The surface this binder covers is mostly the side of one helix in a GNAT family N-acetyltransferase from Actinomycetes. That face is rich in alanine, with acidic residues at either end and a glutamate from another helix alongside.

Target sequence: MAIALRPLREDDWQAVHEWARLPEVSRYQTWGPNSVEDTQAYVAAALAATADPSNGYVWVAQRPDGRVVGNIELHLHAAQDACGEVGYLMHPEVWGRGHATAAAARVVEFAFTELGLHRVQATCHPDNRASARVLDKLGMTREGRLRENLRMRDGSWRDSEMFAVLAREWRRPDVLVPLTV

The starting design is a 75-residue minibinder with two helices: EEQKLRSLIRVYIALIVYYIAKIKGKIKEYRKNGKNSEDSEKYLEEIKELFKKLFETIKEFFKKLFKDLKKLLKE

In silico complex, binder last:
Amino acid sequence: MAIALRPLREDDWQAVHEWARLPEVSRYQTWGPNSVEDTQAYVAAALAATADPSNGYVWVAQRPDGRVVGNIELHLHAAQDACGEVGYLMHPEVWGRGHATAAAARVVEFAFTELGLHRVQATCHPDNRASARVLDKLGMTREGRLRENLRMRDGSWRDSEMFAVLAREWRRPDVLVPLTV
Amino acid sequence: EEQKLRSLIRVYIALIVYYIAKIKGKIKEYRKNGKNSEDSEKYLEEIKELFKKLFETIKEFFKKLFKDLKKLLKE
Repeated sequence: MAIALRPLREDDWQAVHEWARLPEVSRYQTWGPNSVEDTQAYVAAALAATADPSNGYVWVAQRPDGRVVGNIELHLHAAQDACGEVGYLMHPEVWGRGHATAAAARVVEFAFTELGLHRVQATCHPDNRASARVLDKLGMTREGRLRENLRMRDGSWRDSEMFAVLAREWRRPDVLVPLTV
Repeated sequence: EEQKLRSLIRVYIALIVYYIAKIKGKIKEYRKNGKNSEDSEKYLEEIKELFKKLFETIKEFFKKLFKDLKKLLKE
């Protein structure tokens, strides 16, 4: 695998903006395309929220040449529930290379083996087939359709598809990308 | 203008919260693992750098805040 995951830093906002400003990246999202101010606000909020690891983690995916090409997040629910939610985005120039799957698999492995979680979940837009394929490759089960659970930028409502994997179902991937915490 | 000011405040407050939390965590690590070790100077240098970033963040916040406030008051 040609990526490694490291913690988000404040000065990563410039690299994040390279994909967050693009309409095709936000096609299935409730946000974007981002202004510079929007991207700076996201990075600041993500850092503040995860400064305490009990709230979660945010990483960037970095290629060997040093380029940051995506981000991946793990949001933690209340500790008693032992549940996390994974989310990711990649720069379009690296789509179709397995980076999203590799990044998500590494974080799910971390969630189960280092954090001792019971469940990891994710949602995606019902029409986002690429995201659904990533979640399927992770071995997640499609649990259902959440009706009108998200409000879009234009004020309309949309559904989400819920996926999850349980600790007892998870199998360590044969290849794990590097992770710094 | 008002929405721009609110966004500025939210970004910088979030960064200040972040750096304070990192400083607290690194001080805890220093007290637990680094205080009487060969790594003591490394921990202290990291803490110093985090304080520097915190103070620069606060300084930049007020600089931009006063610039935006001046624009509003001239209107």

All structures and binding outcomes here come from a prediction model, and none has been measured experimentally. Every substitution is made in the binder, on the running best.

## Round 1: position 18

Aspartate in place of Tyr18 is predicted to be damaging. The model cannot place the binder reliably with either residue, so contacts offer no explanation. Tyr18 stays.

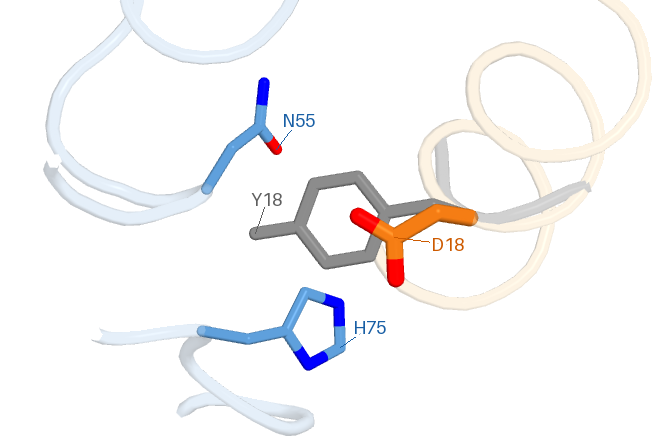
Aspartate in place of Tyr18 near target Asn55 and His75, with the designs superimposed and, as in all close-ups, the old side chain gray, the new orange and target residues blue. In every panel, a dashed line is a polar contact in that particular model; some don't hold up in repeat predictions, and the text doesn't count them.

## Round 2: position 68

Phenylalanine in place of Asp68 is predicted to be tolerated, with no real gain. The ring sits on the binder's second helix and makes no consistent contact with the target. It is not kept.

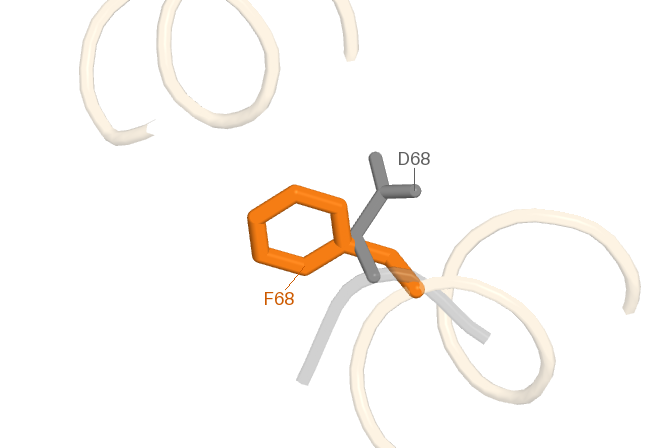
Phenylalanine in place of Asp68, with no target residue near enough to draw.

## Round 3: position 15

With phenylalanine in place of Leu15, the design is less likely to bind, by the model. Neither version settles into a dependable pose, so the cause is unclear. The starting design remains the running best.

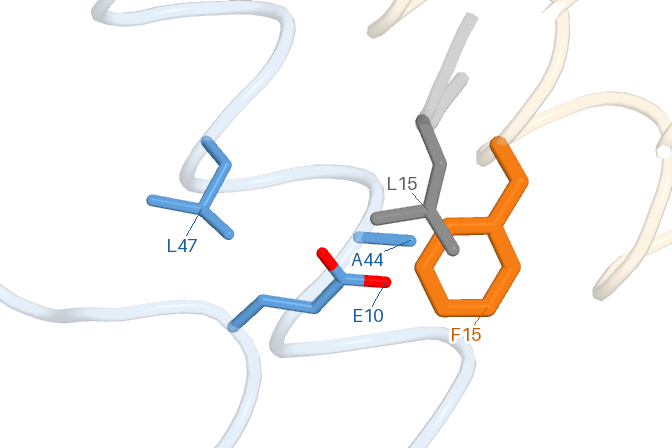
Phenylalanine in place of Leu15, with target Glu10, Ala44 and Leu47.

## Round 4: position 25

Tyrosine in place of Gly25 is predicted to be advantageous. The previously unplaced binder now docks, with the new ring on its first helix lying against target Ala51, Asp52 and Pro53. Aromatic rings pair well with proline, and this one probably supplies an anchor that glycine cannot. Tyr25 is carried forward.

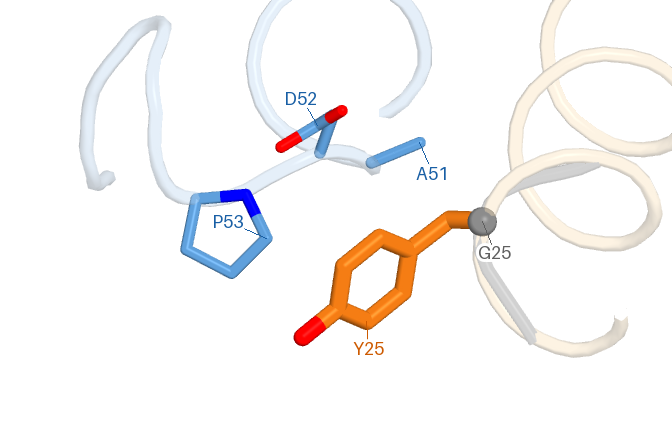
Tyrosine in place of Gly25, designs superimposed, with target Ala51, Asp52 and Pro53.

## Round 5: position 22

Arginine in place of Lys22 makes the design less likely to bind, by the model. Both side chains rest on target Ala51. Binder Tyr18 gains contact with that alanine, but Tyr25 loses it along with target Asp52, and binder Val11 leaves target Glu37. The cost may lie in this rearrangement, and Lys22 stays.

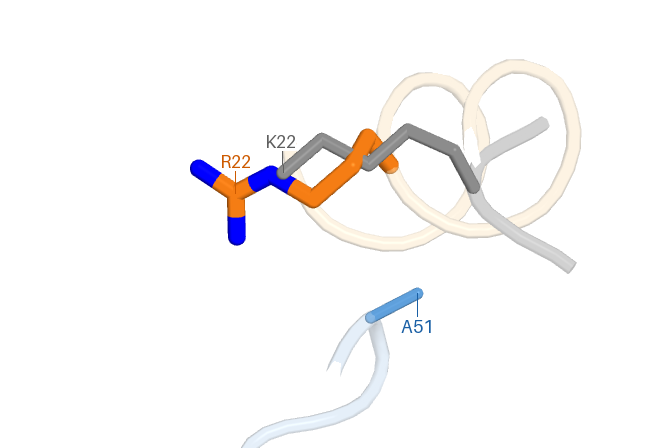
Arginine in place of Lys22, with target Ala51.

## Round 6: positions 1 and 11

Asparagine in place of Glu1 and isoleucine in place of Val11 are together predicted to be advantageous. Position 1 has no lasting target contact either way. Valine meets target Glu37, Gln40 and Ala41, while isoleucine keeps the latter two. Binder Tyr18 replaces Tyr25 against target Ala51, and binder Lys28 loses a salt bridge to target Asp52. Isoleucine's extra carbon may improve the fit, but the substitutions are not separated, and both are kept.

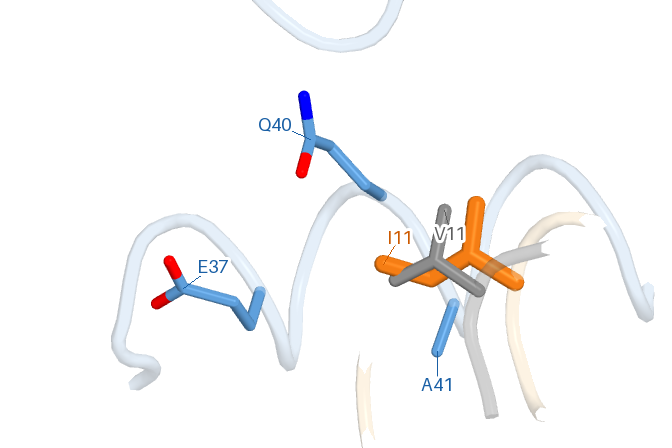
Isoleucine in place of Val11, with target Glu37, Gln40 and Ala41.

## Round 7: position 7

The model predicts that arginine in place of Ser7 is damaging. Like serine, it touches target Glu37, but the opposite charges form no salt bridge. Binder Arg10 also loses target Ala41, and Tyr25 loses target Asp52, suggesting a less snug fit. The running best is unchanged.

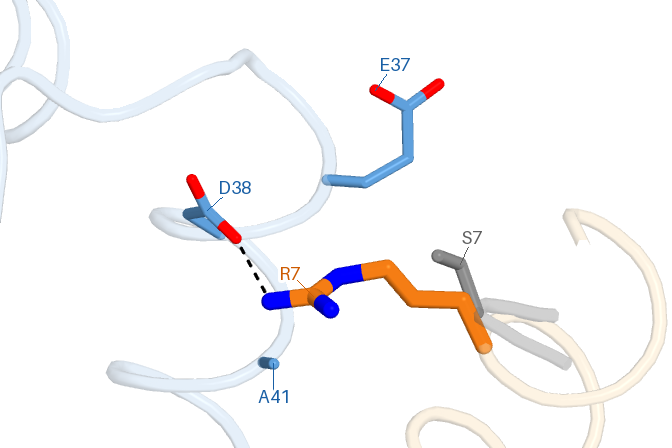
Arginine in place of Ser7, with target Glu37, Asp38 and Ala41.

## Round 8: position 11

With leucine in place of Ile11, binding is less likely, by the model. Target Gln40 and Ala41 remain covered and the Lys28 salt bridge returns, but binder Leu15 loses target Glu10 and binder Tyr18 loses target Ala51. Leucine branches farther from the backbone, which may shift how the helix sits. Ile11 stays.

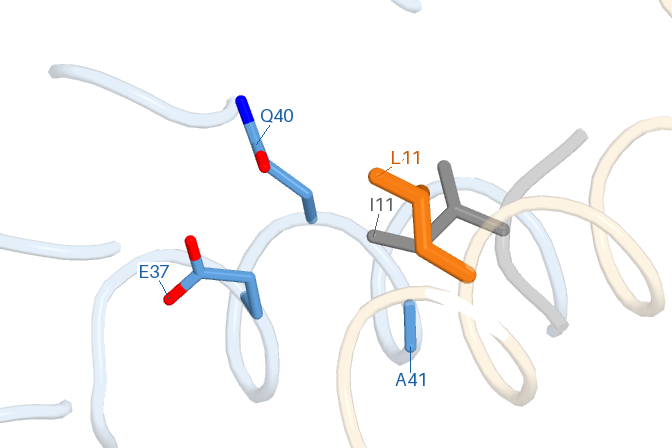
Leucine in place of Ile11, with target Glu37, Gln40 and Ala41.

## Round 9: position 11

Methionine in place of Ile11 is predicted to be tolerated, leaving the outlook about the same. Its flexible chain also covers target Gln40 and Ala41, perhaps adapting where leucine cannot. Binder Lys4 reaches target Glu37, Ser7 hydrogen-bonds to target Asp38 and Val17 meets target Ala48, while Arg10 leaves target Ala41. These shifts bring no net gain, so isoleucine is retained.

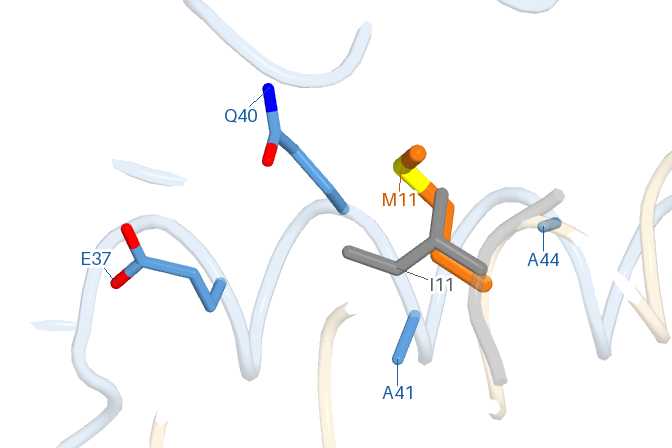
Methionine in place of Ile11, with target Glu37, Gln40, Ala41 and Ala44.

## Round 10: positions 14 and 15

Serine in place of Ala14 and proline in place of Leu15 are predicted to be severely damaging. Both original residues lie against target Ala44, with leucine also reaching target Glu10, and the variant has no reliable pose. Proline disrupts helices and serine brings a hydroxyl to a nonpolar contact, so either could be responsible. Neither is kept.

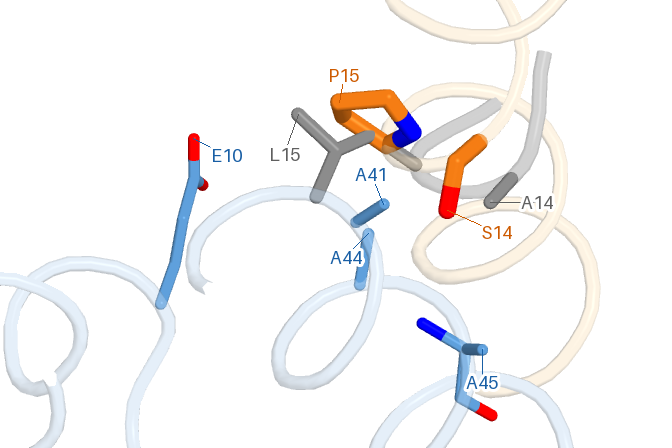
Serine in place of Ala14 and proline in place of Leu15, designs superimposed, with target Glu10, Ala41, Ala44 and Ala45.

## Round 11: position 15

Methionine in place of Leu15 leaves the design less likely to bind, by the model. Both residues touch target Glu10 and Ala44, so the contacts do not explain the loss. Leucine stays, its compact shape perhaps fitting better than methionine or the earlier phenylalanine.

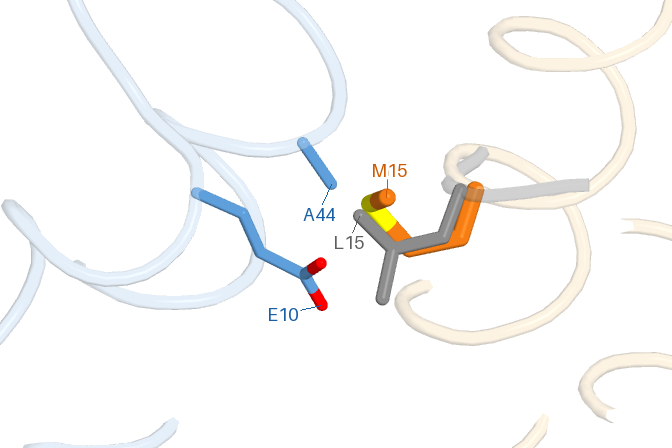
Methionine in place of Leu15, with target Glu10 and Ala44.

## Round 12: positions 7 and 68

With methionine in place of Ser7 and isoleucine in place of Asp68, the design is more likely to bind, by the model. Methionine takes over the contact with target Glu37, possibly covering more of its hydrocarbon stem, while binder Tyr25 loses target Asp52. Position 68 still has no steady target contact, though an indirect effect is possible. Both substitutions are carried forward and share the credit.

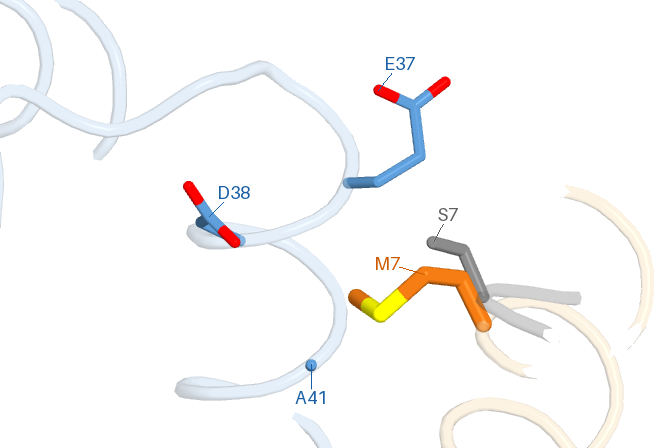
Methionine in place of Ser7, with target Glu37, Asp38 and Ala41.

## Round 13: positions 7 and 11

Serine in place of Met7 and valine in place of Ile11 are predicted to be damaging. Serine still touches target Glu37, but valine holds only target Gln40 and Ala41, whereas isoleucine now reaches all three. Binder Arg10 gains a salt bridge to target Asp38 and Tyr25 regains target Asp52, without making up the loss. This suggests the larger pair matters, and it stays.

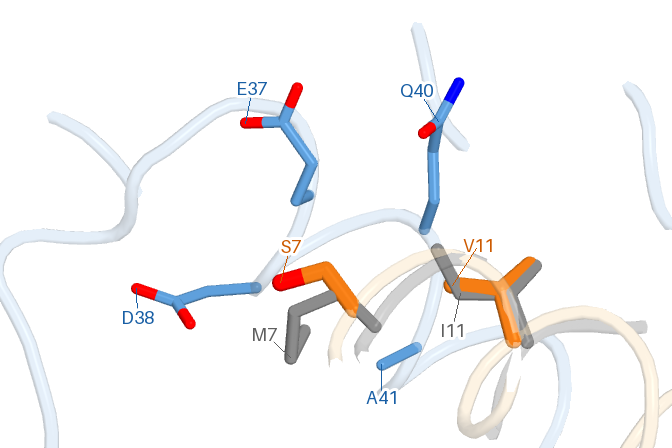
Serine in place of Met7 and valine in place of Ile11, with target Glu37, Asp38, Gln40 and Ala41.

## Round 14: positions 7 and 22

Lysine in place of Met7, with valine in place of Lys22, makes the design far less likely to bind, by the model. Methionine had rested on target Glu37 and Lys22 had grazed target Ala51, but now the pose is uncertain. The blame cannot be divided, although a positive charge at position 7 has again failed to help. Both substitutions are dropped.

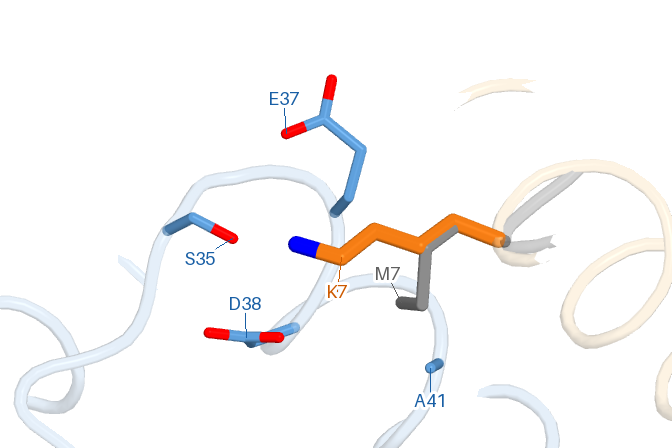
Lysine in place of Met7, with target Ser35, Glu37, Asp38 and Ala41.

## Round 15: position 21

Glycine in place of Ala21 is predicted to be advantageous. Either residue only brushes target Ala51, but binder Val17 now meets target Ala48. Glycine usually destabilizes a helix, yet removing the methyl group here may let the two helices sit closer. Gly21 joins the running best.

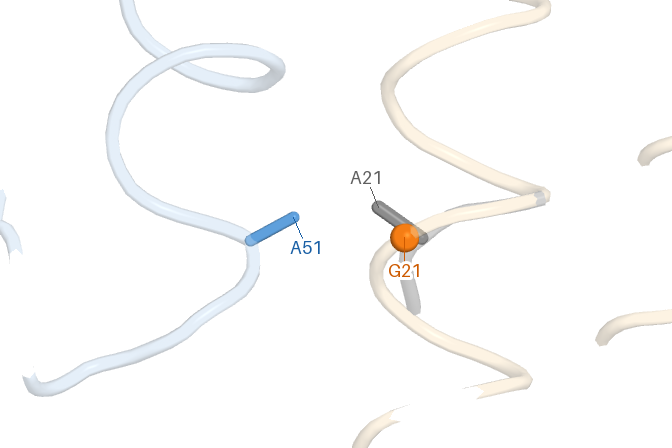
Glycine in place of Ala21, with target Ala51.

## Round 16: positions 18 and 25

The model finds threonine in place of Tyr18, with histidine in place of Tyr25, severely damaging. Tyr18 had covered target Leu47, Ala48 and Ala51, and Tyr25 had lain on target Pro53. The variant no longer docks reliably. The smaller replacements probably cover too little of this nonpolar patch, though their effects are not separated. Both tyrosines stay.

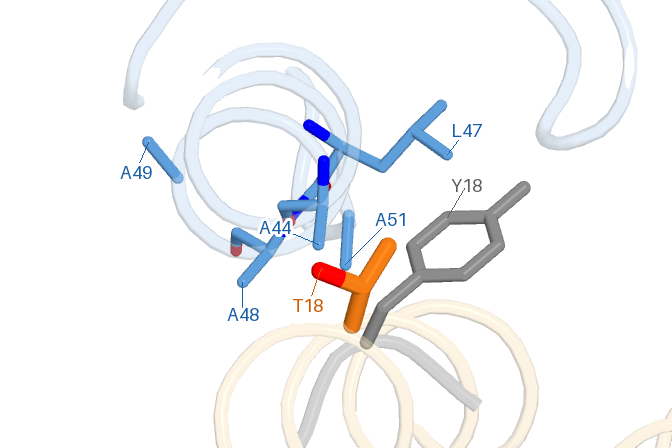
Threonine in place of Tyr18, designs superimposed, with target Ala44, Leu47, Ala48, Ala49 and Ala51.

## Round 17: position 22

Arginine in place of Lys22 is this time predicted to be advantageous. Where lysine only skims target Ala51, arginine presses against it and hydrogen-bonds to its backbone. That bond is absent in round 5, so the intervening substitutions, perhaps nearby Gly21, may have brought it within reach. Arg22 is kept.

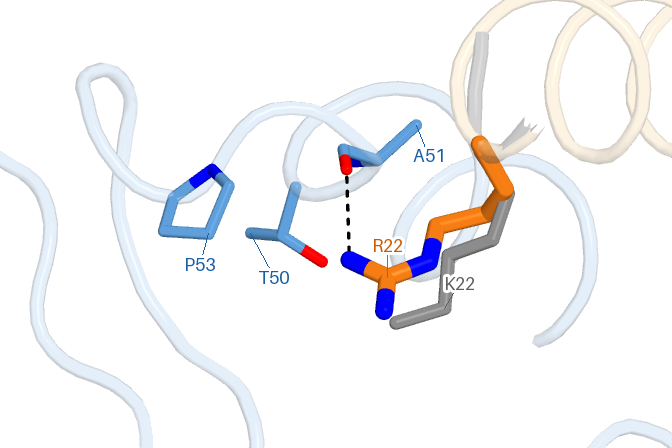
Arginine in place of Lys22, with target Thr50, Ala51 and Pro53.

## Round 18: position 17

Threonine in place of Val17 is predicted to be tolerated, with essentially no change. The two have similar shapes and both touch target Ala48, so shape may count for more than polarity here. Valine is retained.

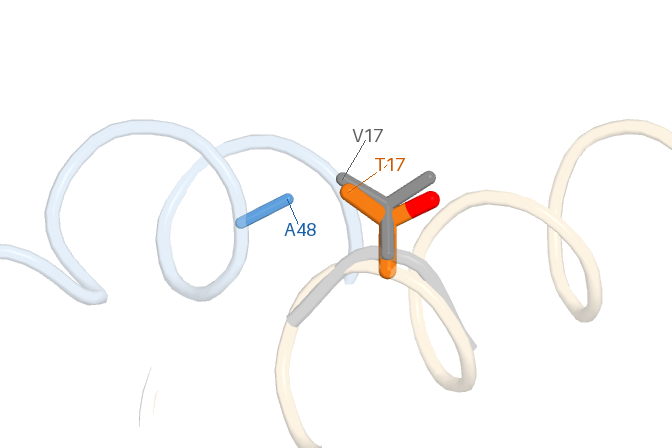
Threonine in place of Val17, with target Ala48.

## What this target asks of a binder

The best design is the one from round 17, carrying Asn1, Met7, Ile11, Gly21, Arg22, Tyr25 and Ile68. By the model, it has a well-defined interface and is far more likely to bind than the start.

Final sequence: NEQKLRMLIRIYIALIVYYIGRIKYKIKEYRKNGKNSEDSEKYLEEIKELFKKLFETIKEFFKKLFKILKKLLKE

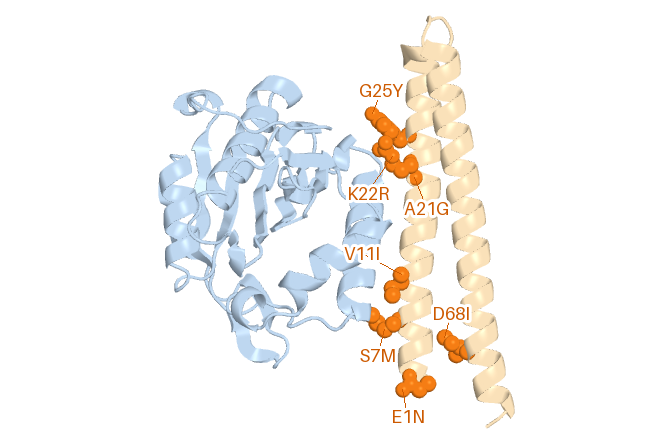
The final complex, with the target pale blue, the binder pale orange and side chains that differ from the start as orange spheres.

The predictions favor one binder helix laying largely nonpolar side chains along the target's alanine-rich face. At one end, they favor Met7 against target Glu37 and isoleucine or methionine at position 11 over target Gln40 and Ala41. In the middle, binder Ala14 and Leu15 cover target Ala44, and valine or threonine at position 17 meets target Ala48. At the far end, they favor Tyr18 across target Leu47, Ala48 and Ala51, glycine at position 21, and Tyr25 on target Pro53.

Polar contacts border this strip. Binder Arg22 hydrogen-bonds to the backbone of target Ala51, though it helps only in the later design. Binder Tyr19 hydrogen-bonds to target Glu10 and Lys28 pairs with target Asp52, but neither is varied.

The predictions argue against a positive charge at position 7 despite the acidic neighbors, leucine at 11, replacing Leu15, and shrinking the two tyrosines. An added salt bridge does not, in these models, make up for lost packing.